Design review: an antibody Fv against dTDP-4-dehydrorhamnose 3,5-epimerase

A tryptophan that offers its broad ring from a surface loop is the most distinctive residue of this site. The target is dTDP-4-dehydrorhamnose 3,5-epimerase from Spirochaetales, and the binder is a 220-residue antibody Fv. All structures and binding effects here are inferred by computation, not observed.

Target sequence: MPFTFTPGPLAGLVLIEPRRFPDGRGWFQEGYKRSDFVQAGIRENFVQDNLSRSSKGTLRGLHFQKGASAQGKLVSVLAGAVWDVAVDIRPDSPTKGQWFGVELTADLPRLFYIPPGFAHGFVALQDDTLYNYKCTAEYHKASEGGIVWNDLTLAIKWPLTEVQVSDKDGVLPTWKEFWS

Starting design: VH: DVQLQESGPSLVKPSQTLSLTCSVTGDSDTNSAWSWIRKFPGNRLEYMGYVLISGKTKYNPSLKSRISITRDTSKNQYYLDLNSVTTEDTATYYCANLANIYWGQGTLVTVSA VL: DIVLTQSPATLSVTPGNSVSLSCRASQSVINQLHWYQQKSHESPRLLIKFASQRLSGIPSRFSGSGSGTDFTLSINSVETEDFGMYFCQQRYNKPFTFGGGTKLEIK

Folding the sequences together gives this model.
């Protein structure tokens, strides 16, 4: 099997370990294969890929899209490392308001699938972190939403105290404001 | 270059509403929010609140719903209304972008009978 | 609200000497502390973001340090153009708050 799929602690989250084939020049791995992902229950089409390069401490999130433009995301790290966070924002979920964070690195290859219905963010743990995620819906500005990264109700335990947050992300709604 | 300028009355009587306009010209950050900050005699600064491009606002609780910040994006103008003013609202009022990189020149408003 | 206490209130210095300005927060703001300069008859000017990150165009003689509750703005070899007010601001929790300021003046 070129991929091992492990359910995450919140329903719908999946951790994926790709098989890596080393040789004397480096290694090869498959990064995504639709048939294997469909067989594992990840049936959505990925229609947009996003890339970013970030310095250590760059924190982006927590973001989602509402309604018909809601996104599932498949996250991987091509260089460096992140702490990647998903927050359950599904209104009828028994784990609504719970979050899961995971370290993703280029050197220990693991992908993280986040289905629609989660708010998503990350912090770069190293300089020159090259971050990729595939999305199941295209960017739709009018559907954008978010929750502030340091919300006291969610109480996400970010592993760094020196972070850079965009001004837009710093003024996202709190958890309580989002549901009010 | 982005430029901000406050305008409005320099004198307001107690119990009246203080109303100011922030006019923005030049290239602006389309994702920016706009804020009002005031500086009291004695150099104390107070962050009053902001309005997002979506129209959503957040206000300093110290202003106890006396404050309203609104916008007219077609005119690229942002407005401050502060109700029921007292002499303690005498200050220099600034508008600034959310990042507080671009500031207006400030306008002194005196609240006096 | 998070209270920021700046000290000293006034600092007199001869040009060419170095100074340090203090800002203490009533609770941790991690690195979400920013420094502004305001000269007479001017609007505030952002100098330092995130405790230590100097904005483009700010002279290298300005530097910031600290995290948590204790922060310092340092000016090496003060120049005559540096005299004025200096404010810290936290943007960790709303409402955003400023310190009471330090006046830097010629000795």
């Amino acid at each position: 099997m070129p991929f091992t799929f492990t359910p995450g602690p919140l329903a719908g989250l999946v951790l994926i370990e790709p098989r890596r084939f080393p040789d004397g020049r480096g290694w090869f791995q498959e990064g995504y294969k639709r048939s294997d992902f469909v067989q594992a229950g990840i049936r959505e089409n990925f229609v947009q890929d996003n890339l970013s390069r970030s310095s250590k401490g760059t924190l982006r999130g927590l973001h989602f899209q509402k309604g018909a433009s809601a996104q599932g995301k498949l996250v991987s790290v091509l260089a460096g490392a992140v702490w990647d966070v998903a927050v359950d924002i599904r209104p009828d979920s028994p784990t609504k308001g719970q979050w899961f964070g995971v370290e993703l690195t280029a050197d220990l290859p693991r992908l993280f699938y986040i289905p629609p219905g989660f708010a998503h963010g990350f912090v770069a743990l190293q300089d020159d972190t090259l971050y990729n995620y595939k999305c199941t819906a295209e960017y739709h500005k009018a559907s954008e939403g978010g929750i502030v990264w340091n919300d006291l109700t969610l109480a996400i335990k970010w592993p760094l105290t020196e972070v850079q947050v965009s001004d837009k992300d710093g003024v996202l709604p709190t958890w309580k404001e989002f549901w009010s | 270059d982005v430029q901000l300028q406050e305008s409005g009355p320099s004198l307001v009587k107690p119990s009246q509403t203080l109303s100011l306009t922030c006019s923005v010209t030049g290239d602006s950050d389309t994702n920016s929010a706009w804020s009002w900050i005031r500086k009291f005699p004695g150099n104390r600064l107070e962050y009053m609140g902001y309005v997002l491009i979506s129209g959503k606002t957040k206000y300093n609780p110290s202003l106890k719903s006396r404050i309203s910040i609104t916008r007219d994006t077609s005119k690229n103008q942002y407005y401050l209304d502060l109700n029921s003013v007292t002499t303690e609202d005498t200050a220099t009022y600034y508008c600034a972008n959310l990042a507080n990189i671009y500031w207006g020149q400030g306008t002194l408003v005196t609240v006096s009978a | 609200d998070i209270v920021l206490t700046q000290s000293p209130a006034t600092l007199s210095v001869t040009p060419g000497n170095s100074v340090s300005l203090s800002c203490r927060a009533s609770q941790s703001v991690i690195n979400q502390l920013h420094w502004y300069q305001q000269k007479s008859h001017e609007s505030p000017r952002l100098l330092i973001k995130f405790a230590s990150q100097r904005l483009s165009g700010i002279p290298s003689r300005f530097s910031g340090s600290g995290s948590g509750t204790d922060f310092t703005l340092s000016i090496n070899s003060v120049e005559t153009e540096d005299f004025g007010m200096y404010f810290c601001q936290q943007r960790y929790n709303k409402p955003f708050t400023f310190g009471g300021g330090t006046k830097l003046e010629i000795k």

Binder residues are labelled VH or VL, and all others belong to the target. Numbering is sequential along each chain, not by an antibody scheme.

In the starting model, VL covers the target loops that carry Trp149, Asn150 and Thr161 through Val165. Both chains converge on the helical residues Asp167 and Val171, while VH reaches Glu177. Each variant is built on, and compared with, the best design so far, called the baseline.

Variant 1. The substitution is VL Phe50 to Pro, in CDR-L2, where the phenyl ring rests against target Gln164 and Val165. The predicted effect on binding is strongly negative, and the baseline stands. The model cannot place this variant on the target with confidence. Proline probably covers too little of that surface, and its constrained backbone may also distort the short CDR.

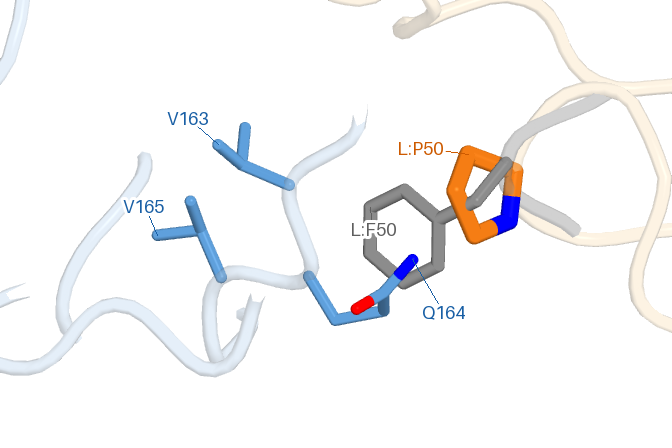
VL Phe50 to Pro beside target Val163, Gln164 and Val165, with the old side chain in gray, the new one in orange and the target's residues in blue. Each close-up shows one of several predicted models, with close polar atoms joined by dashes; some don't hold up in repeat predictions, and the text doesn't count them.

Variant 2. VL Phe96 to Ile alters a CDR-L3 residue that packs against target Val171. The computed verdict is detrimental, so Phe stays. The isoleucine finds no lasting contact with the target. Elsewhere, VH Ala99 comes to rest on Asp167, and VL Lys49 loses its salt bridge to that aspartate. Hydrophobicity alone seems insufficient here, as the shorter, branched side chain apparently cannot reach the valine.

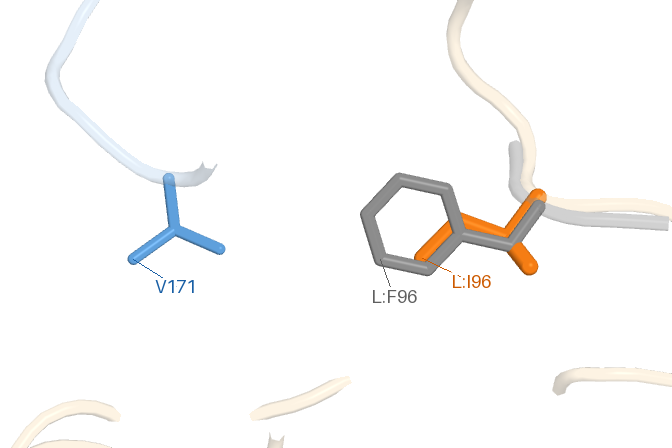
VL Phe96 to Ile, shown with target Val171.

Variant 3. VL Tyr92, also in CDR-L3, packs against target Trp149 and Asn150 and hydrogen-bonds to Asn150 through its own backbone. If you change Tyr92 to Gln, predicted binding drops sharply, and the baseline is kept. No dependable pose emerges. Glutamine has the same backbone groups, so the likelier loss is the ring, whose flat face suits a tryptophan better than a flexible polar chain does.

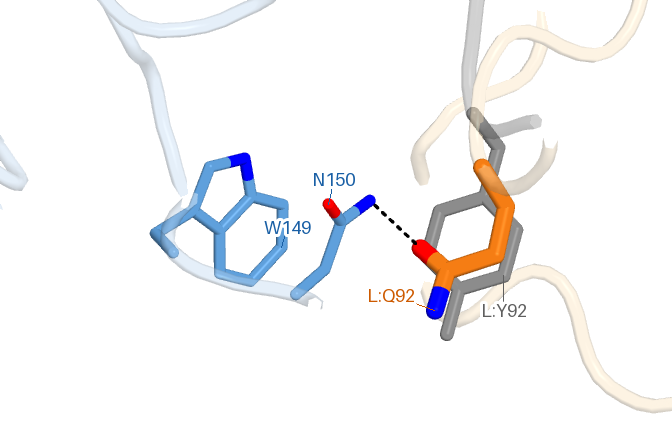
VL Tyr92 to Gln, shown with target Trp149 and Asn150.

Variant 4. VL Ile30 to Gln replaces a CDR-L1 side chain that touches target Trp149 and Thr161. The modelled effect on binding is positive, and this variant becomes the baseline. VL Gln30 keeps only the Thr161 contact. VH Ala99 gains a contact with Asp167, while VL Tyr92 stops packing against Asn150. An amide may be more comfortable than a hydrocarbon beside a polar threonine, but the contacts do not clearly account for the gain.

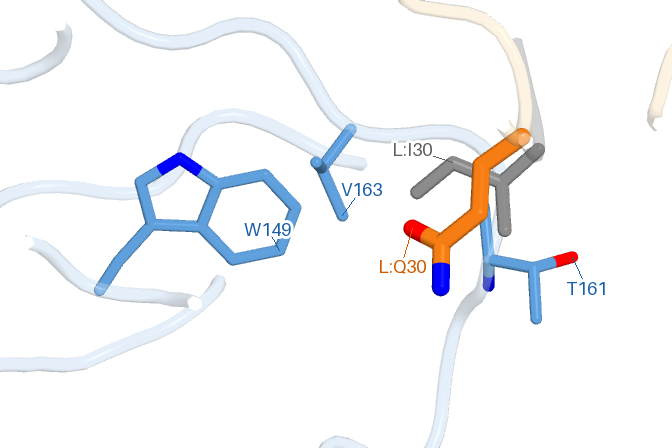
VL Ile30 to Gln, shown with target Trp149, Thr161 and Val163.

Variant 5. VH Tyr50 to Lys is paired with VH Leu98 to Phe. The tyrosine, in CDR-H2, lies against target Val171, and the leucine, in CDR-H3, touches both Asp167 and Val171. The prediction rates the pair highly detrimental, and neither substitution is kept. The variant has no reliable docked position. A charge beside the nonpolar valine and extra bulk against the helix are both plausible causes, and this pairing cannot separate them.

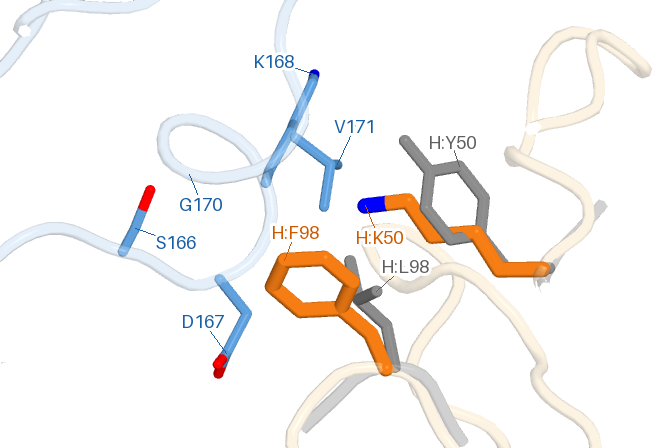
VH Tyr50 to Lys and VH Leu98 to Phe, overlaid on the baseline pose near target Asp167, Lys168 and Val171.

Variant 6. VL Phe50 packs on target Gln164 and Val165, while VL Tyr92 touches Trp149 and makes its backbone hydrogen bond to Asn150. If you change Phe50 to Trp and Tyr92 to Phe, binding is expected to go down, so the baseline holds. VL Phe92 preserves both of the tyrosine's interactions. VL Trp50 touches Gln164 but not Val165, and nearby VL Gln53 loses Gln164. The pattern suggests that the larger indole fits poorly, although a cost from removing the tyrosine hydroxyl cannot be excluded.

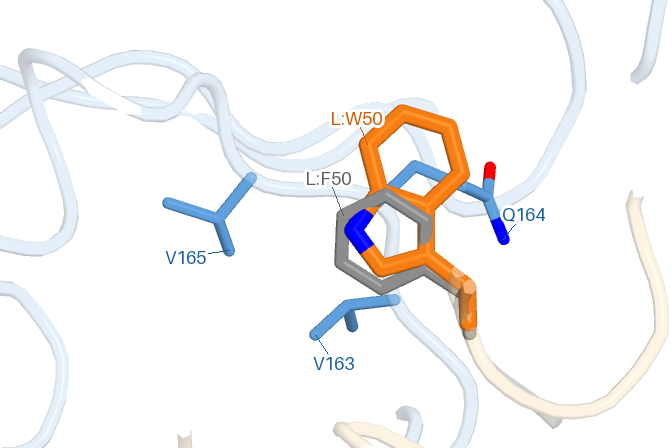
VL Phe50 to Trp, shown with target Val163, Gln164 and Val165.

Variant 7. This variant combines VH Tyr50 to Ala, at a contact with target Val171, and VL Gln30 to Phe, at a contact with Thr161. The predicted effect on binding is strongly negative, and both substitutions are dropped. The Fv adopts a different pose, in which VH Ala50 has no stable partner and VL Phe30 lies against Leu152. Uncovering the valine may loosen the original arrangement, or the new ring may favor another patch, or both.

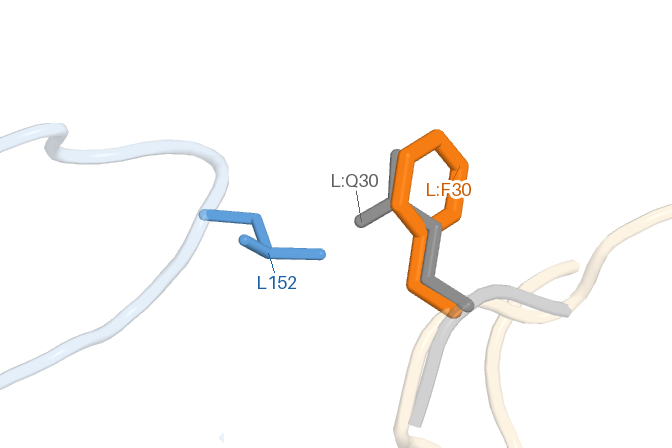
VL Gln30 to Phe beside target Leu152, with the baseline binder overlaid on the variant's pose.

Variant 8. VL Phe96 to Tyr adds one hydroxyl to a ring that packs against target Val171. The computed verdict is severely detrimental, and Phe is retained. The model settles on no trustworthy pose. The hydroxyl may crowd the interface or be buried without a hydrogen-bonding partner. Together with the isoleucine result, this suggests that the position needs the reach of a ring and a nonpolar tip.

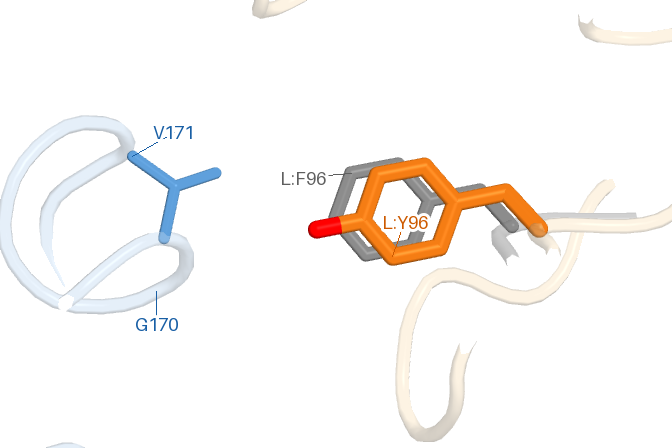
VL Phe96 to Tyr, overlaid on the baseline pose beside target Gly170 and Val171.

Variant 9. VH Tyr50 covers target Val171, and VL Tyr92 contacts Trp149 and, through its backbone, Asn150. If you change VH Tyr50 to Arg and VL Tyr92 to Thr, modelled binding falls steeply, leaving the baseline in place. The complex cannot be modelled with confidence. Arginine would bring a charge to a hydrophobic contact, and threonine offers the tryptophan little surface. Either could be enough, though the threonine reading agrees with the earlier glutamine result at that position.

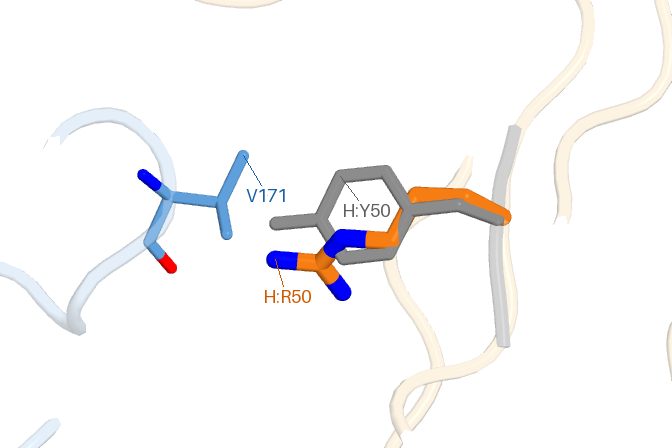
VH Tyr50 to Arg, overlaid on the baseline pose beside target Val171.

Variant 10. The substitutions are VH Leu52 to Gly and VL Asn31 to Thr. The leucine, in CDR-H2, only grazes target Val171, whereas the asparagine, in CDR-L1, packs against Glu162 and hydrogen-bonds to the backbone of Val163. The expected effect on binding is strongly negative, and the baseline is unchanged. The resulting pose is too uncertain to read. Threonine may be too short to reproduce the hydrogen bond, but glycine could also make CDR-H2 more flexible, so the cause remains open.

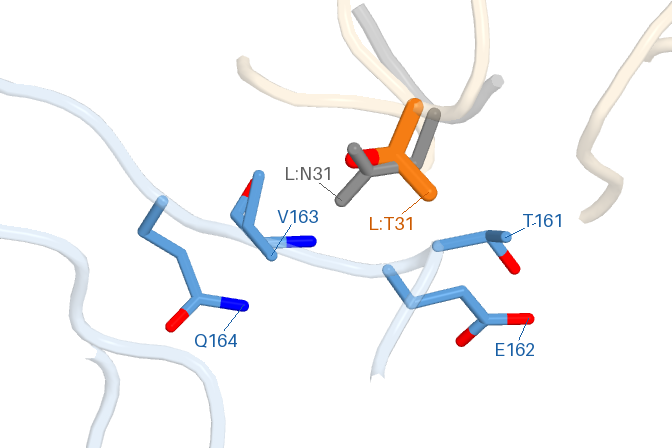
VL Asn31 to Thr, overlaid on the baseline pose along target Thr161, Glu162, Val163 and Gln164.

Variant 11. VH Leu98 to Trp enlarges the CDR-H3 residue that sits against target Asp167 and Val171. The predicted verdict is heavily detrimental, and Leu stays. No convincing placement is found. Since the substitution is made alone, the loss belongs to this position, and the simplest inference is that a rigid indole does not fit between the CDR and the target helix.

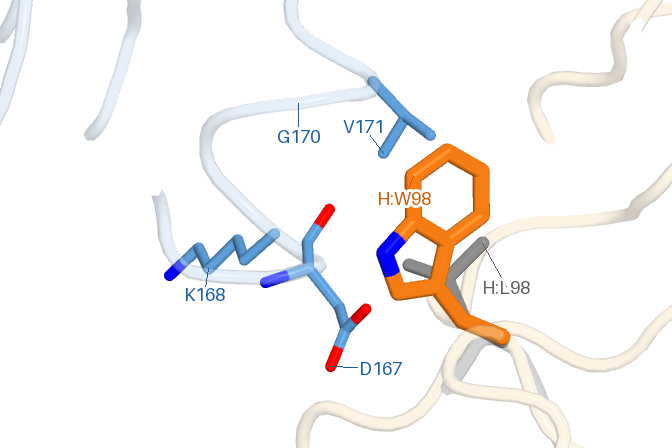
VH Leu98 to Trp, overlaid on the baseline pose near target Asp167, Lys168, Gly170 and Val171.

Variant 12. VH Lys58, in CDR-H2, forms a salt bridge with target Glu177. VL Lys94, in CDR-L3, packs on Val171 and hydrogen-bonds to the backbone of Leu172. If you change VH Lys58 to Tyr and VL Lys94 to Ser, computed binding goes far down, so both lysines remain for now. The model offers no firm pose. Tyrosine cannot replace the charge pair, and serine is probably too short to reach the target, but their separate costs are unknown.

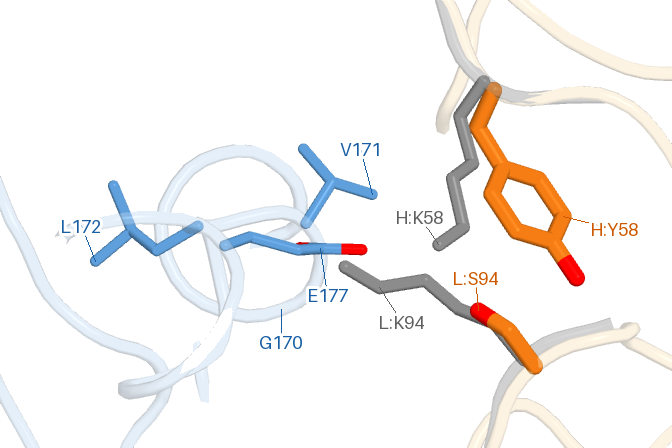
VH Lys58 to Tyr and VL Lys94 to Ser, overlaid on the baseline pose near target Val171, Leu172 and Glu177.

Variant 13. VH Thr30 to Asp and VH Asn31 to Asp alter two CDR-H1 residues that have no consistent contact with the target. The predicted effect on binding is positive, and the pair joins the baseline. VH Asp30 forms a salt bridge with Lys141, and VH Asp31 forms bridges with both Lys141 and Lys168. VH Asp31 also sits close to the like charge of Glu144. Attraction to these previously unused lysines appears to outweigh that repulsion, although neither aspartate is tested alone.

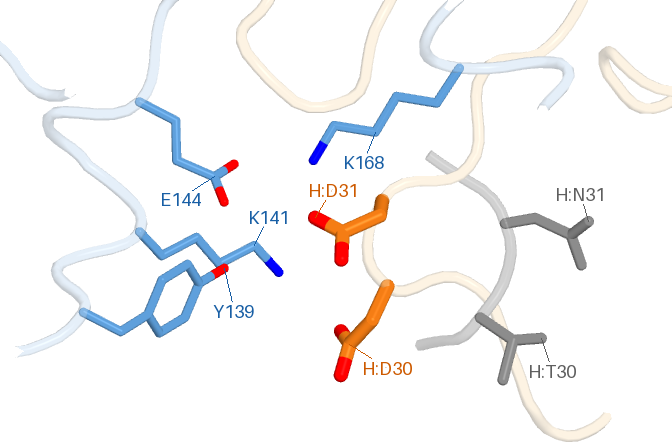
VH Thr30 to Asp and VH Asn31 to Asp near target Lys141, Glu144 and Lys168, with the previous binder overlaid on the variant's pose.

Variant 14. VL Asn93 to Leu comes with VL Lys94 to Gln, both in CDR-L3. The asparagine brushes target Asn150, and the lysine, in the present baseline, hydrogen-bonds to the backbone of Leu172. The modelled verdict is beneficial, and both substitutions are carried forward. VL Leu93 still only skims Asn150, while VL Gln94 gives up the hydrogen bond and lightly touches Gly170 and Val171. These contacts do not explain the improvement. They do indicate that the lysine is dispensable here, which shifts some suspicion for variant 12 toward the lost Glu177 salt bridge.

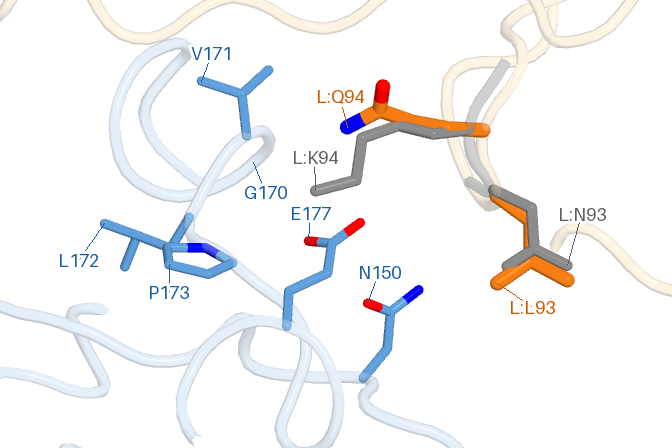
VL Asn93 to Leu and VL Lys94 to Gln, shown with target Asn150, Gly170, Val171 and Leu172.

Variant 15. Neither VH Ala33, in CDR-H1, nor VH Ile101, in CDR-H3, touches the target regularly. If you change Ala33 to Val and Ile101 to Gly, predicted binding stays about level, and the baseline is retained. VH Val33 now packs against Asp167 and Val171, VH Ala99 gains a backbone hydrogen bond to Asp167, and VH Gly101 makes no lasting contact. In exchange, VH Leu98 loses both of its contacts and VL Lys49 loses its salt bridge to Asp167. The valine seems to take over the leucine's role without adding coverage.

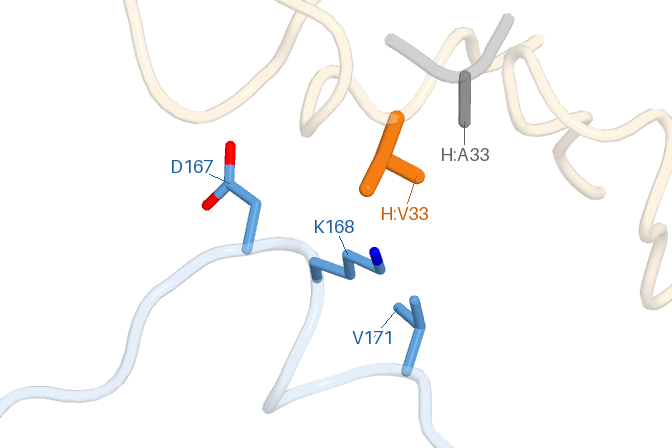
VH Ala33 to Val, shown with target Asp167, Lys168 and Val171.

Variant 16. VH Tyr50 to Ser is combined with VH Leu98 to Phe. Both original residues pack on target Val171, and the leucine also touches Asp167. The computed effect on binding is strongly negative, and neither substitution is adopted. VH Ser50 has no persistent contact, VH Phe98 touches only Val171, and VH Leu52 now packs on that valine as well. VL Lys49 loses its bridge to Asp167, and VL Gln53 loses Gln164. The new packing apparently cannot offset these losses. Every variant lacking VH Tyr50 fares much worse, but each also carries a second substitution.

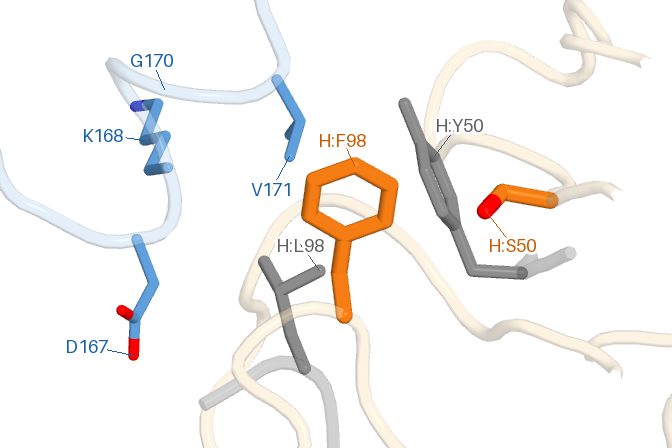
VH Tyr50 to Ser and VH Leu98 to Phe, shown with target Asp167, Lys168, Gly170 and Val171.

The best design overall is variant 14, which carries VH Thr30 to Asp, VH Asn31 to Asp, VL Ile30 to Gln, VL Asn93 to Leu and VL Lys94 to Gln. It is predicted to bind far better than the starting design, and its interface is modelled with confidence. Of the new salt bridges, only the one from VH Asp31 to target Lys141 is steady in this final model, where VL Tyr92 again packs against Asn150.

Final design: VH: DVQLQESGPSLVKPSQTLSLTCSVTGDSDDDSAWSWIRKFPGNRLEYMGYVLISGKTKYNPSLKSRISITRDTSKNQYYLDLNSVTTEDTATYYCANLANIYWGQGTLVTVSA VL: DIVLTQSPATLSVTPGNSVSLSCRASQSVQNQLHWYQQKSHESPRLLIKFASQRLSGIPSRFSGSGSGTDFTLSINSVETEDFGMYFCQQRYLQPFTFGGGTKLEIK

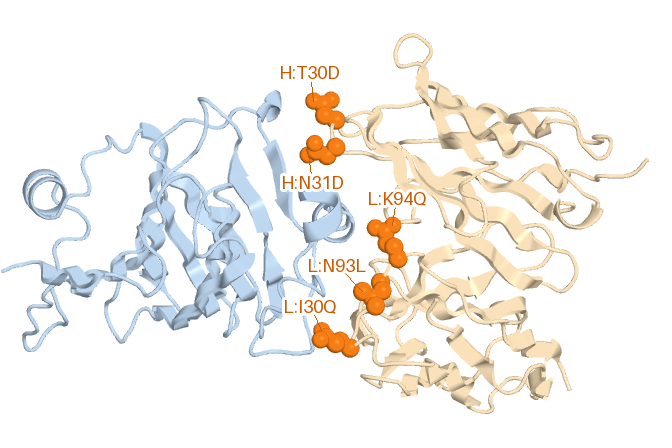
The whole final complex, with the target in pale blue, the binder in pale orange and the side chains that differ from the start as orange spheres.

For this target, the predictions favor a closely fitted hydrophobic cluster around Val171, made of VH Tyr50, VH Leu98 and VL Phe96. Along the loops, they favor aromatic rings, with VL Tyr92 against Trp149 and Asn150 and VL Phe50 across Gln164 and Val165. The best design also retains the amides of VL Asn31 and VL Gln32, which hydrogen-bond to the backbone of Val163, and the salt bridges from VL Lys49 and VL Arg91 to Asp167 and from VH Lys58 to Glu177.

The predicted gains come at the rim, from acidic residues at VH 30 and 31 facing Lys141, glutamine at VL 30 beside Thr161, and the Leu and Gln pair at VL 93 and 94. The predictions argue against tryptophan at VH 98, a hydroxyl or a shorter side chain at VL 96, proline at VL 50 and the loss of the ring at VL 92. On the weaker evidence of paired substitutions, they also disfavor small or charged residues at VH 50, phenylalanine at VH 98 and tryptophan at VL 50.